User: The target is SarZ, a bacterial helix-turn-helix transcriptional regulator, and the binder is a 94-residue minibinder.

Target sequence: MPTHYQGTPEEELALDTYIKLTRATDTINARLSLSSSMLELTISQFGVLEALYHLGPQAQNILGEKILKSNSNMTTVIDNLEKRLLVQRERAKDDRRKIIVHLTEAGMNLIKDIFPKHVHAIEQQFSVLSSDEKQLLCDLLRKLGKQ

Starting binder: GDDDDFDLSGLSKEERKLFREFNKHFWKIFFKLEEEAKKIAKRKGDPEILREFRREVLAVAFEYFNKLKKTPNQGEELVKKREKAMREILKSFE

Predicted structure:
Amino acid sequence: MPTHYQGTPEEELALDTYIKLTRATDTINARLSLSSSMLELTISQFGVLEALYHLGPQAQNILGEKILKSNSNMTTVIDNLEKRLLVQRERAKDDRRKIIVHLTEAGMNLIKDIFPKHVHAIEQQFSVLSSDEKQLLCDLLRKLGKQ
Amino acid sequence: GDDDDFDLSGLSKEERKLFREFNKHFWKIFFKLEEEAKKIAKRKGDPEILREFRREVLAVAFEYFNKLKKTPNQGEELVKKREKAMREILKSFE
């Protein structure tokens, strides 16, 4: 992915920014995956529990849209969470074609236990930046992410 | 991440906080009443009671979450009405 490209200063800066953003993201995610708070769950499984905790019960297809990238299978993620008794599926009362996923008490207890540990691990990854630097980064990333 | 959820959910930071508290109250009541529904299902020997309880309550959850999205300033009233509806559902199985 990184190339030794010689172009205009603007092109080289844009490419350098993209490379650094991607590398930083990959490095942070790799470190978080090695964290003890994540050893019990995959990133996708954690994302599902987090979404259910913050947003309430959700349709399975909506979870797929909110959480997964194109190479993931939400049905498999939910199957594995349900086998662990962390979530449960029910057909919607008003539309039997719609599958609603909700937390079990065990799932709630797990996410409540792990989420603060996960947030702390994230905080440590960003501790090299000052509060002002983190705020600036948030603003810049928001600008980049909006379409 | 917490800040990145804004784009995926379409919610501002203030809306995420509001919805988190709204759903925190839902989960608290839901699990309490679910325990009671389990006792009713066991006492009556009818495991479908628990499934039907969940289905009814989840319908209430969606109804009230949508109401909160439309009228975010009514959160406290909606919490009370949602809890009442959830308790009435449980009572209907007793």
């Amino acid at each position: 992915m990184p190339t030794h490209y010689q172009g205009t200063p603007e092109e080289e800066l844009a490419l350098d920014t993209y490379i650094k953003l991607t590398r930083a993201t990959d490095t942070i995610n790799a470190r978080l995956s090695l964290s003890s708070s994540m050893l019990e769950l995959t990133i996708s499984q954690f994302g599902v529990l987090e979404a259910l905790y913050h947003l309430g019960p959700q349709a399975q297809n909506i979870l797929g849209e909110k959480i997964l990238k194109s190479n993931s299978n939400m049905t498999t993620v939910i199957d594995n969470l349900e086998k662990r008794l962390l979530v449960q599926r029910e057909r919607a009362k008003d539309d039997r074609r719609k599958i609603i996923v909700h937390l079990t008490e065990a799932g709630m207890n797990l996410i409540k236990d792990i989420f603060p540990k996960h947030v702390h691990a994230i905080e440590q990854q960003f501790s090299v930046l000052s509060s002002d630097e983190k705020q600036l980064l948030c603003d810049l990333l928001r600008k980049l992410g909006k379409q | 991440g917490d800040d990145d959820d804004f784009d995926l959910s379409g919610l501002s930071k203030e809306e995420r906080k509001l919805f988190r508290e709204f759903n925190k109250h839902f989960w608290k009541i839901f699990f309490k009443l679910e325990e009671e529904a389990k006792k009713i299902a066991k006492r009556k020997g009818d495991p479908e009671i628990l499934r039907e309880f969940r289905r009814e309550v989840l319908a209430v959850a969606f109804e009230y979450f949508n109401k909160l999205k439309k009228t975010p300033n009514q959160g406290e009233e909606l919490v009370k009405k949602r809890e009442k509806a959830m308790r009435e559902i449980l009572k209907s199985f007793e």

What site does the binder occupy?

Reply: It covers the end of a target helix at L52 to L55, the following loop through G56, P57 and Q58, neighbouring strands carrying E90, I100 and H102, and a helix bearing E105 and M108. The binder meets this surface with its first and second helices. All structures and binding effects here are computed, and would take experiments to confirm.

User: Take each binder mutant against the parent sequence, meaning the best design so far. What does R20Y do?

Reply: R20Y is predicted to bind worse. The arginine, on the binder's first helix, rests against target H54. With tyrosine there, the binder has no reliable placement, so the contacts cannot tell us why.

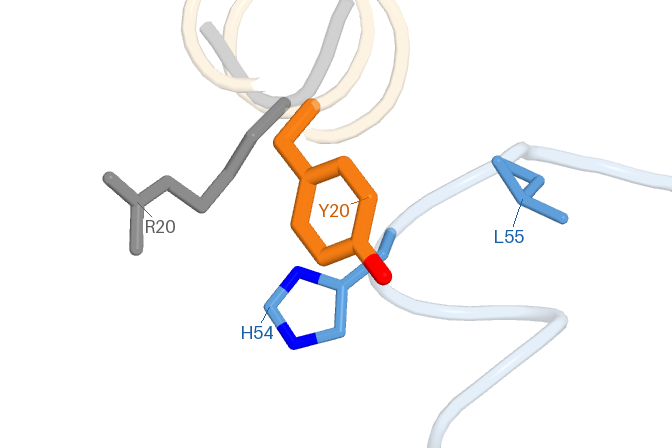
R20Y overlaid on the parent pose near target H54 and L55, with the old side chain gray, the new one orange and target residues blue. Each close-up shows one of several predicted models, with close polar atoms joined by dashes; only those that persist from model to model count as bonds in the text.

User: What about W27T, on the same helix?

Reply: This mutant is also predicted to bind worse. Binder W27 hydrogen-bonds to the backbone of target L52 and Y53 and lies against G56, P57, H102, L103 and M108. The mutant's position is uncertain, but threonine is probably too short to span that patch.

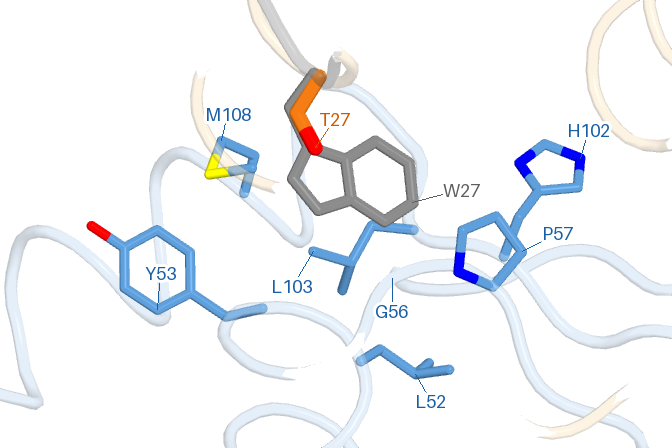
W27T on the parent pose, with target L52, Y53, P57, H102 and M108.

User: And A61Y, on the second helix?

Reply: Worse binding is predicted. The methyl group of binder A61 touches target P57, and no dependable complex emerges with tyrosine. A large ring may not fit where the helix passes so close to the target loop.

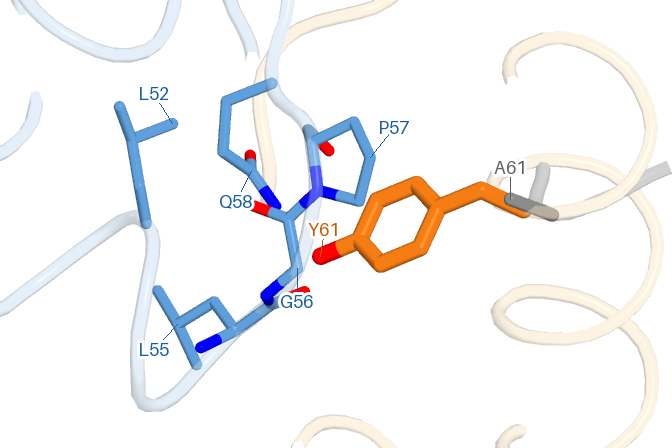
A61Y superimposed on the parent pose beside target G56, P57 and Q58.

User: How does L58F fare?

Reply: It is predicted to bind worse. Binder L58, on the second helix, nestles among target P57, E90, I100 and H102. Phenylalanine is hydrophobic too, yet leaves the docking unresolved, which suggests that leucine's size and shape matter here.

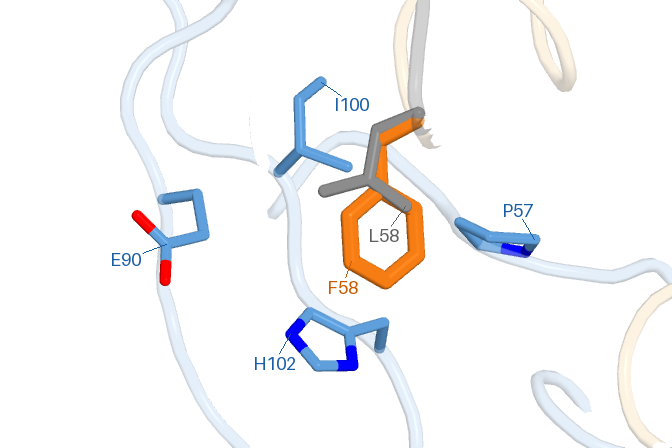
L58F on the parent pose among target P57, E90, I100 and H102.

User: What happens with R20L?

Reply: The prediction is worse binding than the parent sequence. Leucine replaces the long, charged side chain beside target H54 with a shorter, nonpolar one. The resulting arrangement is too uncertain to assign it any contacts.

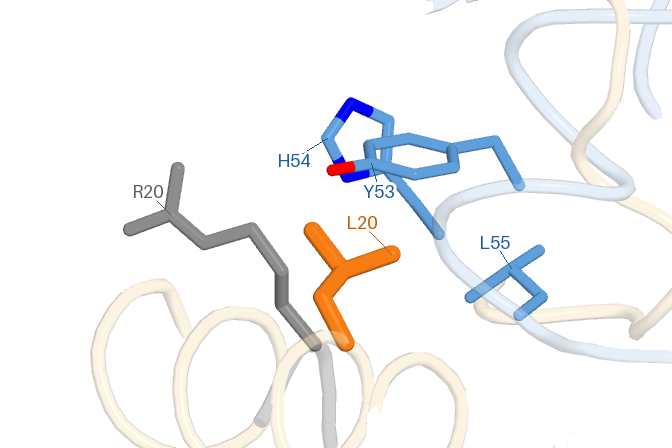
R20L overlaid on the parent pose near target Y53, H54 and L55.

User: And F31H?

Reply: F31H is expected to bind worse. On the binder's first helix, F31 covers target L103, T104, E105 and M108. Histidine keeps a ring but is smaller and more polar, plausibly a poorer partner for leucine and methionine. No clear binding mode is found for it.

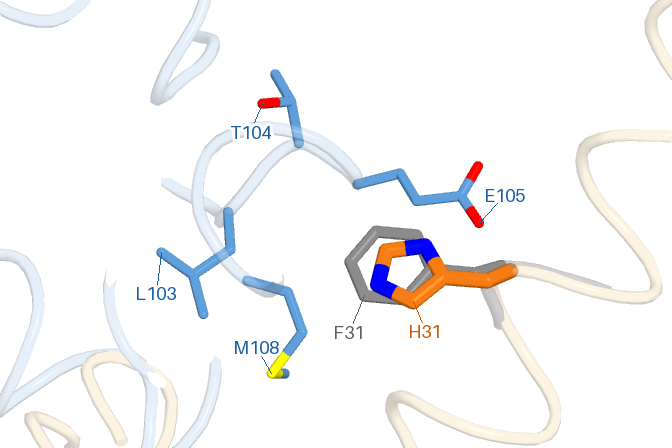
F31H on the parent pose, facing target L103, T104, E105 and M108.

User: What does R20F do?

Reply: This mutant is predicted to bind far better, and it becomes the parent sequence. Where arginine touches only target H54, phenylalanine lies against both Y53 and H54. A nonpolar ring seems to suit these aromatic neighbours. Being aromatic is not enough, however: tyrosine differs only by a hydroxyl and does worse on the same background, perhaps because that polar group is hard to accommodate.

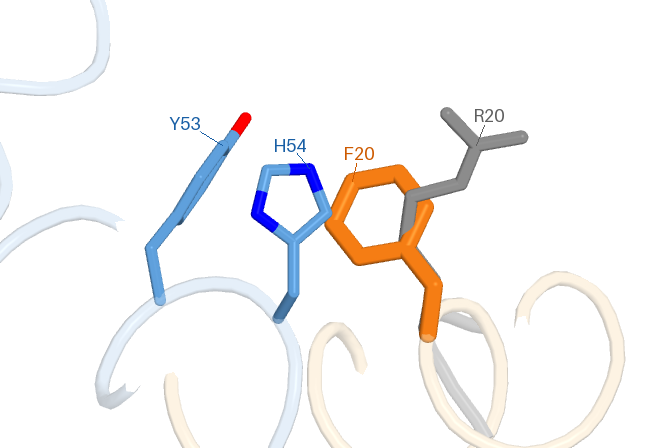
R20F beside target Y53 and H54.

User: With F20 in place, what about E35K?

Reply: Predicted binding is better, so E35K joins R20F in the parent sequence. Binder E35, on the first helix, puts a negative charge near target E105, whereas lysine forms a salt bridge with it. Turning repulsion into attraction is the likely benefit. Elsewhere, binder R55 also comes into contact with target E90.

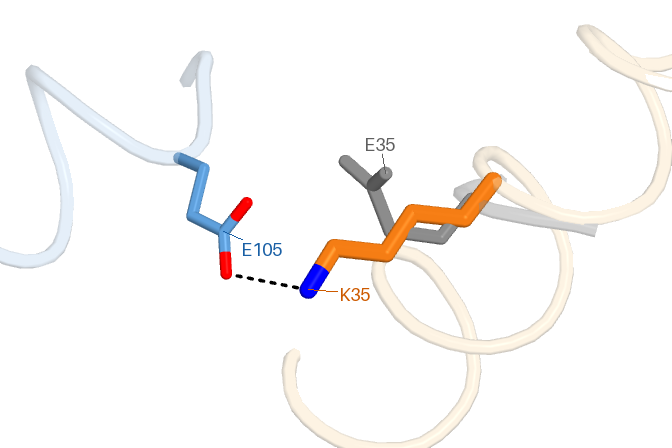
E35K next to target E105.

User: How does A61K compare?

Reply: It is predicted to bind far worse. Alanine fits against target P57, while lysine leaves the binder without a convincing placement. Since both a rigid ring and a flexible chain do poorly at binder position 61, lack of room is a reasonable inference.

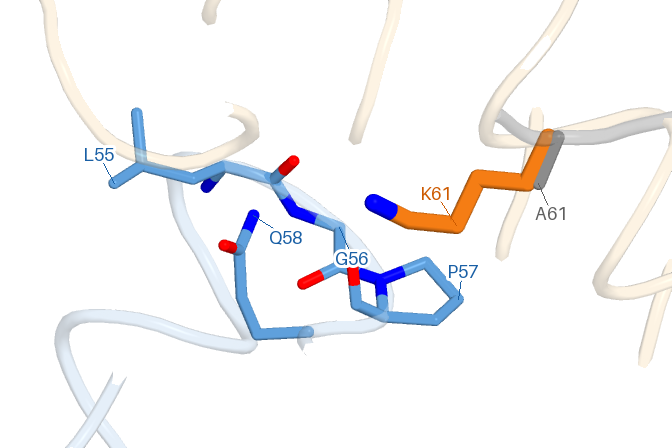
A61K superimposed on the parent pose near target L55, G56, P57 and Q58.

User: What is the effect of F31R?

Reply: Much worse binding is expected. The mutation removes the ring covering target L103, T104, E105 and M108, and the arginine's contacts cannot be trusted. Although E105 offers an opposite charge nearby, this result and F31H both suggest that the patch prefers a hydrophobic partner.

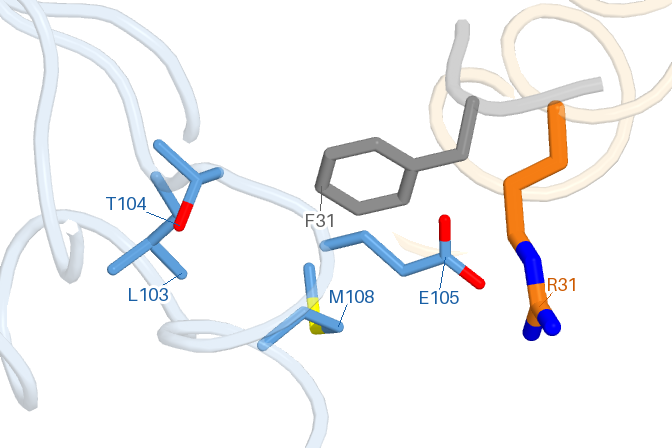
F31R with target L103, T104, E105 and M108.

User: And F20L?

Reply: Predicted binding is about the same, and the parent sequence keeps F20. Leucine touches target Y53 and H54 just as phenylalanine does, and binder K24 gains a contact with Y53.

So a ring is not essential here, even though R20L does worse in the starting binder. The two leucine mutants differ only at binder position 35. The K35 salt bridge may steady the complex enough for leucine to serve, though the local contacts do not settle this.

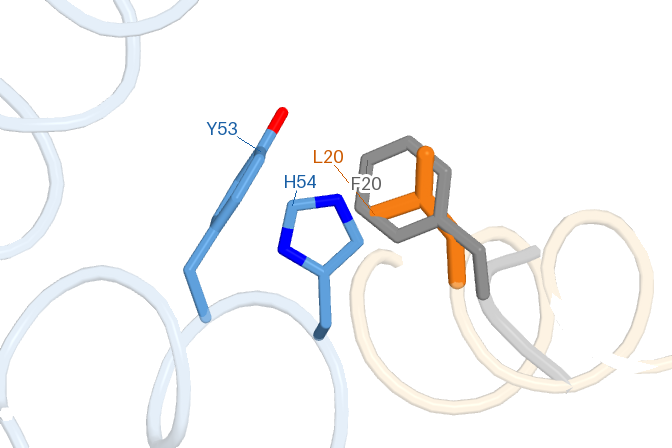
F20L beside target Y53 and H54.

User: What about F62R?

Reply: F62R is predicted to bind far worse. Binder F62 reaches from the second helix onto target P57, Q58 and I100, and with arginine the complex is poorly defined. A charged group is probably a bad substitute for a ring that shields proline and isoleucine from water.

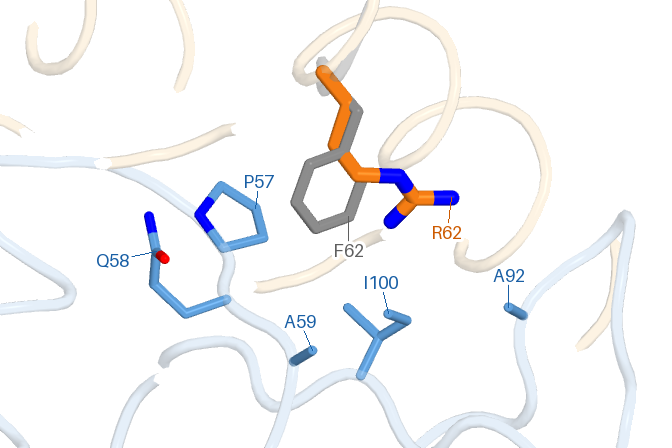
F62R on the parent pose near target P57, Q58 and I100.

User: What about F65R?

Reply: This mutant is predicted to bind better, and F65R is carried forward with R20F and E35K. Binder F65, on the second helix, only grazes target L55. Arginine instead hydrogen-bonds to the backbone of L55 and P57, so its reach and donor groups appear to suit the carbonyl oxygens there.

Other contacts change too. Binder D5 gains a hydrogen bond to target Q58, binder F6 meets target A51, and binder F19 meets target L55, while binder R55 loses a hydrogen bond to the backbone of target R91. Some of the gain may come from this wider adjustment.

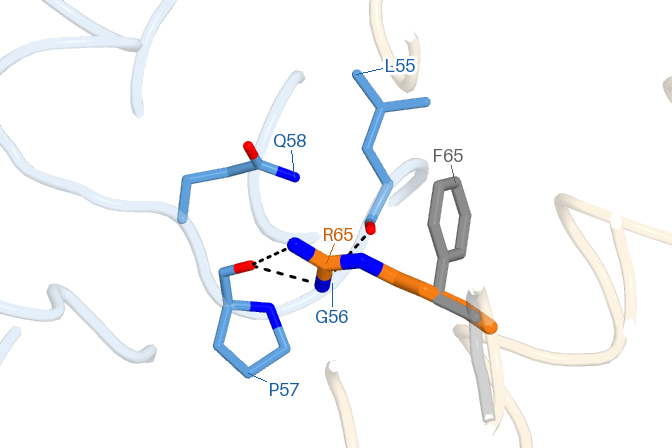
F65R alongside target L55, G56, P57 and Q58.

User: How does W27V fare?

Reply: It is modelled to bind worse. In the parent sequence, W27 hydrogen-bonds to the backbone of target L52 and touches L52, Y53, G56, P57, H102, L103 and M108. Valine keeps no consistent contact with the target. The binder also shifts, so its D5 loses the bond to target Q58 and its F6 leaves target A51 and L55. As with threonine, a short branched side chain seems unable to fill tryptophan's space.

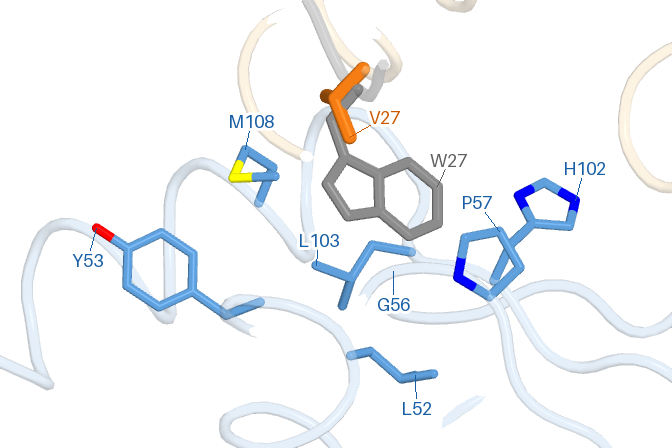
W27V with target L52, Y53, P57, H102 and M108.

User: What does N23F do?

Reply: The mutant is predicted to bind far worse. Binder N23, on the first helix, tucks against target H54, L55 and G56 and hydrogen-bonds to the backbone of H54 and L55. Phenylalanine yields no credible arrangement. Its side chain cannot make those bonds, and its bulk may also crowd the end of the target helix.

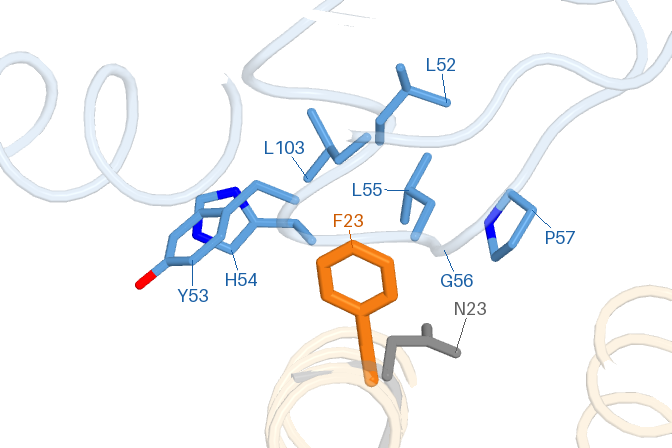
N23F overlaid on the parent pose near target H54, L55 and G56.

User: Which design is best overall, and what does this target want from a binder?

Reply: The best carries R20F, E35K and F65R. It is predicted to bind far better than the starting binder, with a confidently modelled interface.

Final binder: GDDDDFDLSGLSKEERKLFFEFNKHFWKIFFKLEKEAKKIAKRKGDPEILREFRREVLAVAFEYRNKLKKTPNQGEELVKKREKAMREILKSFE

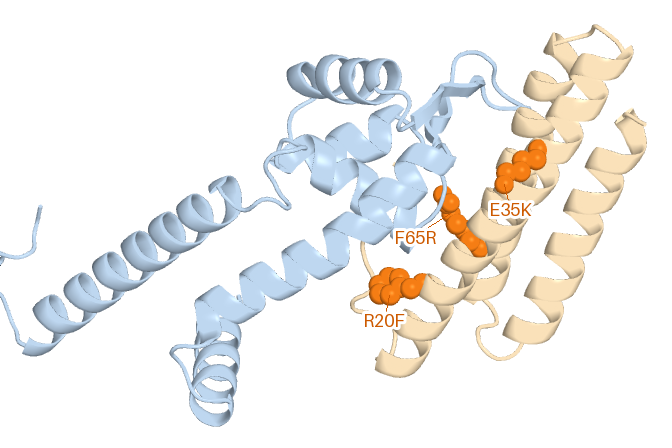
The whole final complex, with the target pale blue, the binder pale orange and the side chains changed by R20F, E35K and F65R as orange spheres.

The predictions favor a closely fitted hydrophobic core around target P57 and the neighbouring strands. On the binder, that means tryptophan at 27, phenylalanine at 31 and 62, leucine at 58 and a small alanine at 61. Binder position 20 favors a nonpolar side chain by target H54: phenylalanine, which touches H54 and L55 in the final complex, or leucine when K35 is present.

Around that core, they favor hydrogen-bond donors for the target backbone at H54, L55 and P57, supplied by binder N23 and R65, and a positive charge at binder position 35 opposite target E105.

The binder choices they disfavor are short side chains at 27, bulky ones at 61, phenylalanine at 23 or 58, polar or charged replacements at 31, arginine at 62, arginine or tyrosine at 20, and a negative charge facing target E105.